# Side-chain substitutions in a minibinder against cytochrome c oxidase assembly factor 6

A tryptophan, set in a helix among other aromatic residues and several arginines, was the most distinctive feature of the site studied on cytochrome c oxidase assembly factor 6 from flowering plants (Mesangiospermae).

Target sequence: MMPDVLAKGRASCYKARDAFYACLEKESDKKPTEIATVGLLYPSECKKSRAEFVNRCRPTWVKHFDRQYCARRRVQRLLDSDGSRRGPLSIPESSNPKP

Starting minibinder, 94 residues: GRVVTVTVVIEGVLVTLLMIVDENGRAVIAVRIERRDSRGRIHAVFLTDDEMDAIIRLTEEVERHGWSDREIRRRMRRLARRIARRVAREARAQ

The predicted pose of the binder on its target:
Amino acid sequence: MMPDVLAKGRASCYKARDAFYACLEKESDKKPTEIATVGLLYPSECKKSRAEFVNRCRPTWVKHFDRQYCARRRVQRLLDSDGSRRGPLSIPESSNPKP
Amino acid sequence: GRVVTVTVVIEGVLVTLLMIVDENGRAVIAVRIERRDSRGRIHAVFLTDDEMDAIIRLTEEVERHGWSDREIRRRMRRLARRIARRVAREARAQ
Repeated sequence: MMPDVLAKGRASCYKARDAFYACLEKESDKKPTEIATVGLLYPSECKKSRAEFVNRCRPTWVKHFDRQYCARRRVQRLLDSDGSRRGPLSIPESSNPKP
Repeated sequence: GRVVTVTVVIEGVLVTLLMIVDENGRAVIAVRIERRDSRGRIHAVFLTDDEMDAIIRLTEEVERHGWSDREIRRRMRRLARRIARRVAREARAQ
């Protein structure tokens, strides 16, 4: 039985998303001159990965992931403090681990 | 900003949804899923594509409707249970 084509398309989005945010962490010492959504800025070194991310994902997903990335530290603090046991983070949590 | 958190536990699966709604009504949601087996091992568990769509749509609905925390919590709990039941079902099939 063949895999679902729509599921493969979404997996492509997630990989492109992860690549873009990994680029942001890798190039964190570069001046962020480019404008994404929701006030997120990124360096020109990440323009290619940004273009792939935007092309492979729905626009509403891109906007939401950008918001999640911007809020990632507060989200992590709140999750750690809510009394739940710690476990692996799931999508749509930030794809970039903290340093 | 407003912070709404729900946690459900079903058959050893713990799902936490956390939503932050800022002063402008913009929403962001996070999901944590933890599954421990009988030996205490922690298994990585991720959302399906349909579950991802559902949590993002929930944030869009919150932005559009301006629901109270009680209304948001009710919908978050319903979604968390759906996710937890799916994870538990898959674990039994393994």

All structures were predicted, and every statement about binding was inferred from them rather than measured. In the starting model, the binder's first helix lay against that tryptophan, target Trp61, while its strands met the target from Arg67 to Leu79 and at Pro92. Each candidate carried one binder mutation and was compared with the working design, the best up to that point.

## p.Ile56Thr

With p.Ile56Thr, in the first helix, the candidate scored far below the working design. Isoleucine had rested against target Trp61 and His64, whereas the threonine variant could not be placed reliably. A smaller, more polar side chain probably covered these rings poorly.

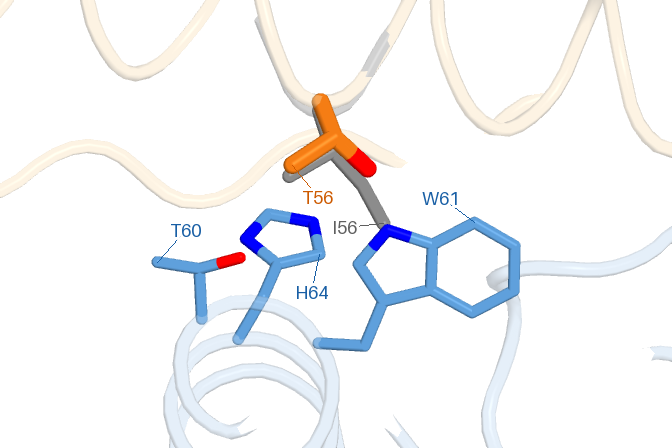
Mutation p.Ile56Thr laid onto the earlier pose, with the old side chain gray, the new one orange, and target Thr60, Trp61 and His64 blue. Dashes in these pictures mark polar contacts in a single prediction; the text counts only contacts that most of the models share.

## p.Arg26Trp

The third-strand mutation p.Arg26Trp scored about level with the working design and was not kept. Tryptophan replaced a positive charge near target Arg67 with a packing contact, and binder Ile56 reached target Thr60. These apparently favorable changes brought no clear benefit.

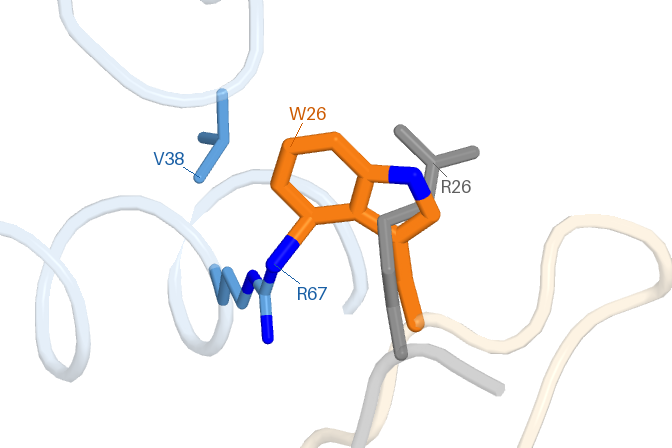
Mutation p.Arg26Trp with target Val38 and Arg67.

## p.Val28Tyr

On the same strand, p.Val28Tyr scored far below the working design. Valine had fitted against target Arg67 and Gln68; with tyrosine, no dependable arrangement of the complex emerged. The ring may have been too bulky for this close approach of strand and helix.

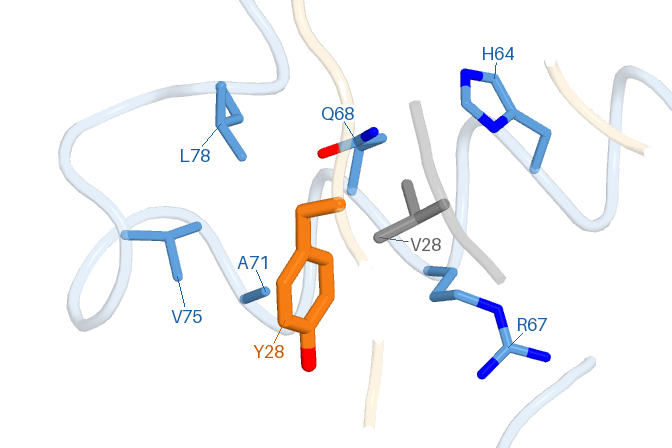
Mutation p.Val28Tyr among target His64, Arg67, Gln68, Ala71, Val75 and Leu78.

## p.Ile56Gln

The candidate carrying p.Ile56Gln scored far below the working design. Isoleucine's packing against target Trp61 and His64 gave way to an uncertain placement of the binder. Since glutamine is longer than threonine, the shared defect was probably a loss of well-fitted hydrophobic surface rather than of reach.

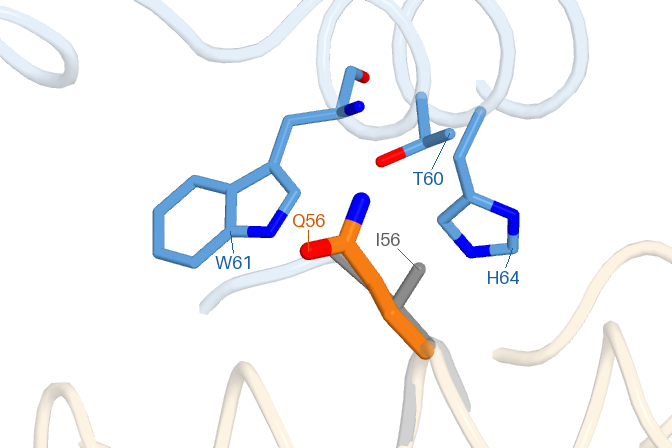
Mutation p.Ile56Gln superimposed on the earlier pose, with target Thr60, Trp61 and His64.

## p.Leu47Val

Shortening a loop side chain through p.Leu47Val made little difference, and leucine stayed. It had only grazed target Pro92, and valine only brushed Arg10, suggesting that neither contributed much.

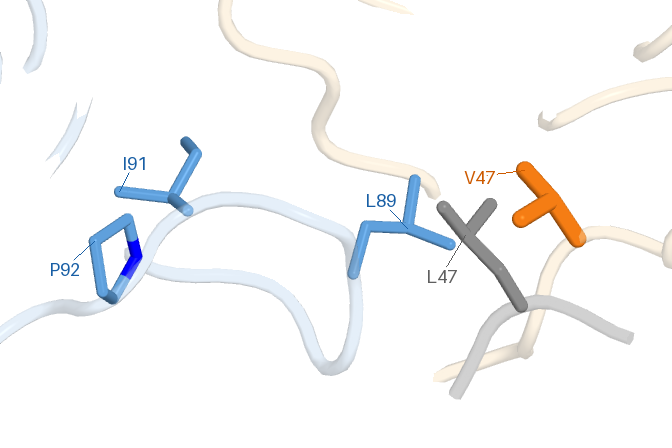
Mutation p.Leu47Val with target Leu89, Ile91 and Pro92.

## p.Ala30Phe

In the third strand, p.Ala30Phe scored above the working design and was carried forward. Alanine had scarcely reached target Gln68 and Val75, whereas phenylalanine lay against Gln68, Ala71 and Leu89. The binder shifted, and its Phe46 met target Pro97. The new ring plausibly filled vacant space between the target's helix and the following loop.

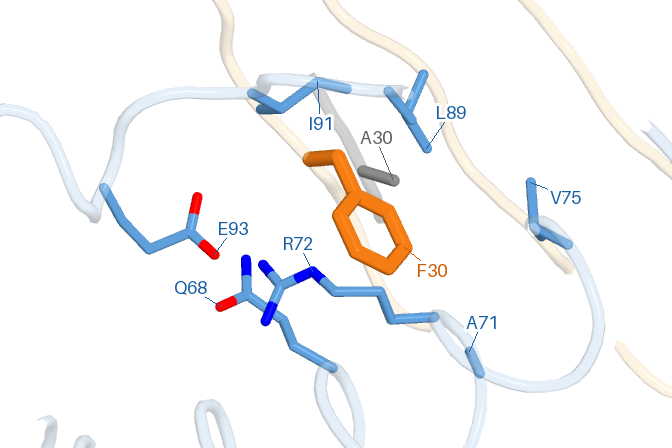
Mutation p.Ala30Phe amid target residues including Gln68, Ala71, Val75 and Leu89.

## p.Ala27Gln

Also in the third strand, p.Ala27Gln scored below the working design and was dropped. Both residues made a backbone hydrogen bond to target Arg67, and binder Ile20 gained contact with target Val75. The contacts did not explain the decline.

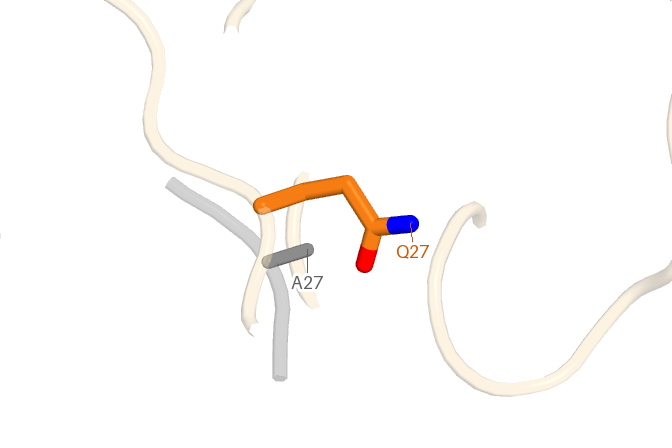
Mutation p.Ala27Gln, with no target residue near enough to draw.

## p.Phe46Glu

The loop mutation p.Phe46Glu gave a candidate that scored above the working design and replaced it. Phenylalanine had leaned on the target's tail, from Ser95 to Lys98. In a shifted pose, glutamate formed a salt bridge with target Arg10 and packed against Tyr14. A complementary charge on a helix may have offered a better anchor than the presumably flexible tail.

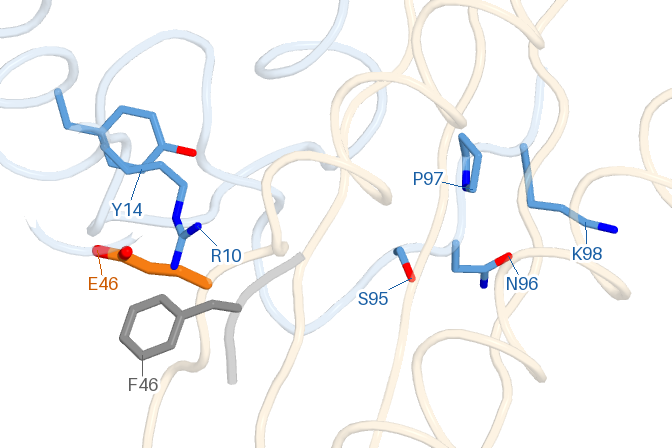
Mutation p.Phe46Glu with target Arg10, Tyr14 and Ser95 through Lys98.

## p.Val28Phe

When p.Val28Phe was introduced, the candidate scored far below the working design, so valine remained. Phenylalanine kept the contact with target Arg67 but exchanged Gln68 for Ala71 and Val75. As the binder moved, its Leu18 gained target Leu78, but its Phe30 and Arg32 lost target Ala71 and Ile91, respectively. Together with the tyrosine result, this pointed to ring bulk, rather than the hydroxyl, as the likely problem.

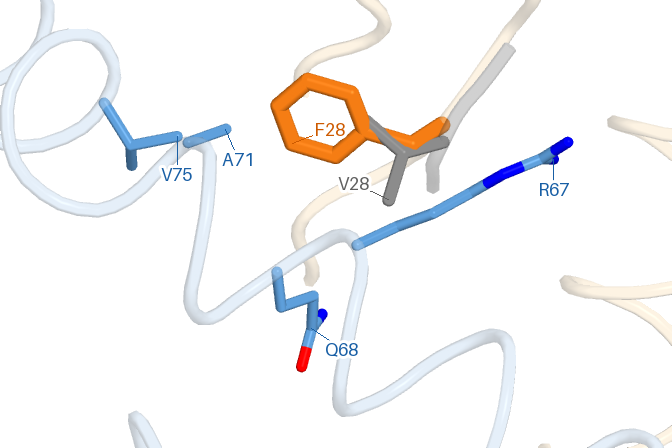
Mutation p.Val28Phe beside target Arg67, Gln68, Ala71 and Val75.

## p.His65Tyr

The first-helix mutation p.His65Tyr scored on a par with the working design and was set aside. Neither side chain engaged the target consistently. A shift in pose and the separation of binder Arg32 from target Ile91 carried no evident cost.

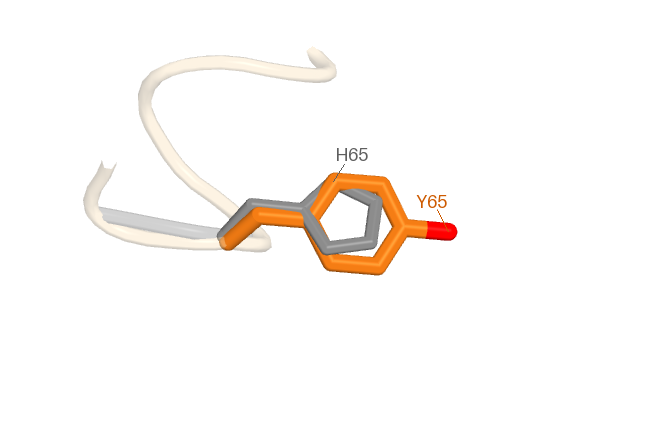
Mutation p.His65Tyr, with no target residue within drawing distance.

## p.Ile20Phe

In the second strand, p.Ile20Phe scored above the working design and was adopted. Isoleucine had packed against target Arg74 alone, while phenylalanine spanned Ala71, Arg74, Val75 and Leu78. The binder repositioned, bringing its Leu18 onto target Val75 and Leu79 and its Glu23 into a salt bridge with target Arg74. Binder Phe30 lost target Ala71 and Val75, and binder Arg32 stopped packing against target Ile91. Broader coverage of this largely hydrophobic helix face apparently outweighed those losses.

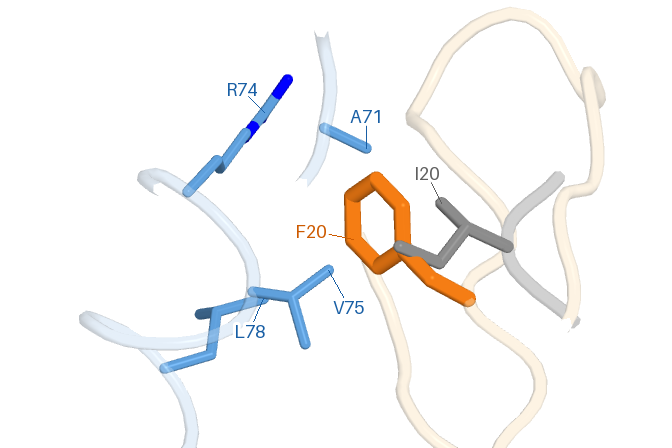
Mutation p.Ile20Phe with target Ala71, Arg74, Val75 and Leu78.

## p.Thr16Ser

No appreciable change followed p.Thr16Ser, in the second strand, and threonine was retained. Serine, one methyl group smaller, lost threonine's contact with target Pro92, which therefore seemed dispensable.

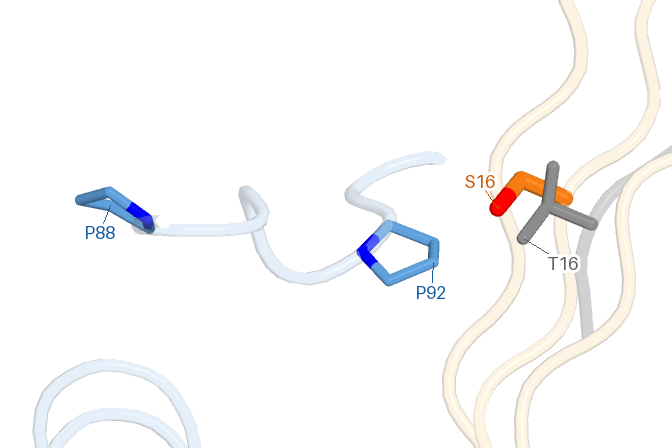
Mutation p.Thr16Ser near target Pro88 and Pro92.

## p.Phe20Tyr

The p.Phe20Tyr candidate roughly matched the working design, which kept phenylalanine. Both rings covered target Ala71, Arg74, Val75 and Leu78, suggesting that the ring supplied the packing and the hydroxyl was merely tolerated.

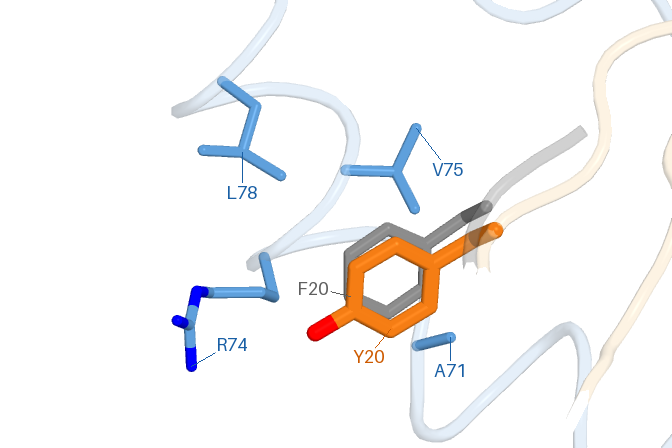
Mutation p.Phe20Tyr beside target Ala71, Arg74, Val75 and Leu78.

## p.Glu23Gln

Neutralizing a loop residue with p.Glu23Gln left the candidate about even with the working design, and it was not taken forward. Glutamate's salt bridge to target Arg74 disappeared, with no lasting contact in its place. The pair may have added little, as is common when water competes for charged groups.

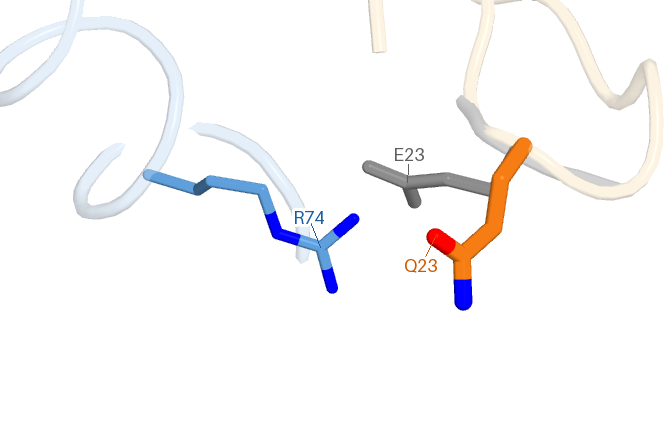
Mutation p.Glu23Gln with target Arg74.

## p.Glu46Trp

The loop mutation p.Glu46Trp scored below the working design and was discarded. Tryptophan gave up the salt bridge to target Arg10 and the packing against Tyr14, settling instead on Asn96. Both aromatic residues tried here thus lay against the tail and fared worse than glutamate, consistent with a preference for the acidic anchor.

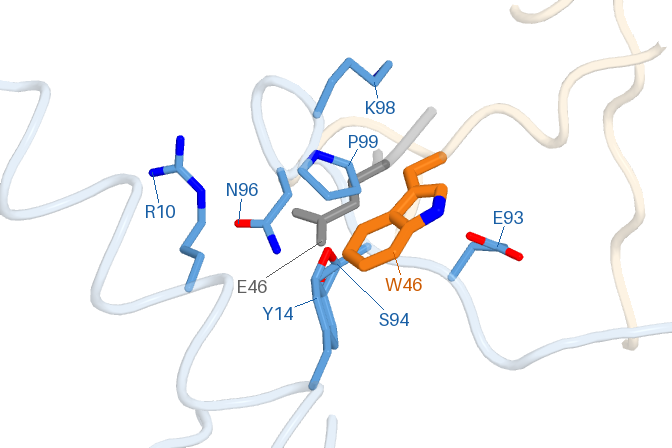
Mutation p.Glu46Trp with target residues including Arg10, Tyr14 and Asn96.

## p.Asp53Asn

In the first helix, p.Asp53Asn scored much like the working design, and aspartate stayed. Aspartate had formed a salt bridge with target Arg58 and a hydrogen bond with Trp61. Asparagine hydrogen-bonded to both, which probably compensated for the missing charge.

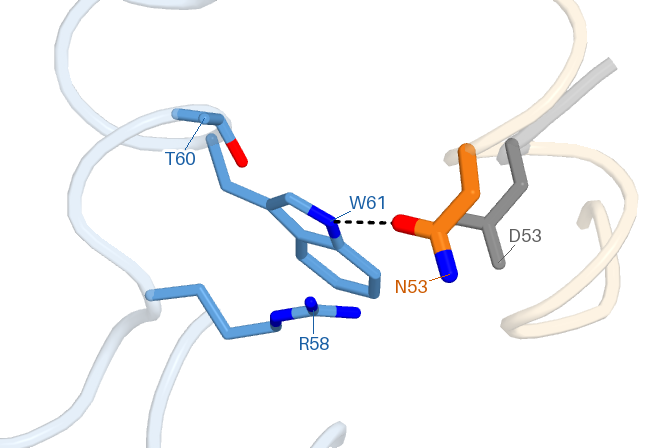
Mutation p.Asp53Asn with target Arg58, Thr60 and Trp61.

## The design combining p.Ile20Phe, p.Ala30Phe and p.Phe46Glu

The best design overall carried these three mutations. It scored far above the starting minibinder, and its interface was predicted with confidence.

Final sequence: GRVVTVTVVIEGVLVTLLMFVDENGRAVIFVRIERRDSRGRIHAVELTDDEMDAIIRLTEEVERHGWSDREIRRRMRRLARRIARRVAREARAQ

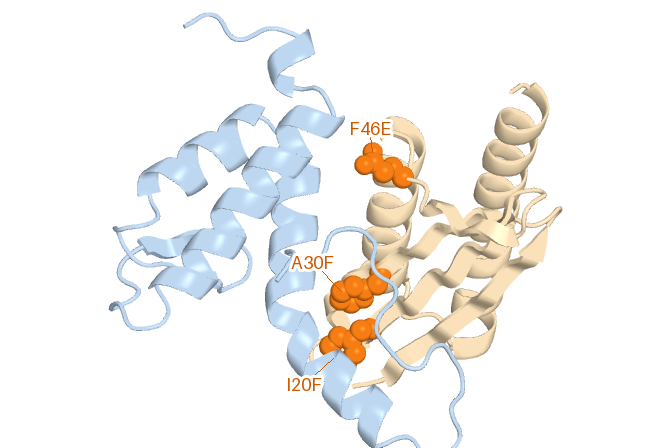
The whole final complex, with the target pale blue, the binder pale orange, and side chains differing from the start as orange spheres.

Along the target helix, the predictions favored hydrophobic side chains sized to the available space. At binder position 20, either phenylalanine or tyrosine suited the face from target Ala71 to Leu78. Position 30 favored phenylalanine, which finally lay against target Gln68, Ile91 and Pro92. Position 28 favored compact valine beside target Arg67 and Gln68, and position 56 favored isoleucine against target Trp61 and His64. Binder Leu18 and Met52 extended the modelled packing but were never varied.

Among polar contacts, the predictions favored glutamate at binder position 46, facing target Arg10, whereas a neutral amide served about as well as an acid at position 23 or 53. The salt bridges of binder Asp49 and Glu63 went untested. The binder substitutions to avoid, on this computed evidence, were polar residues at position 56, aromatic rings at 28 or 46, and glutamine at 27.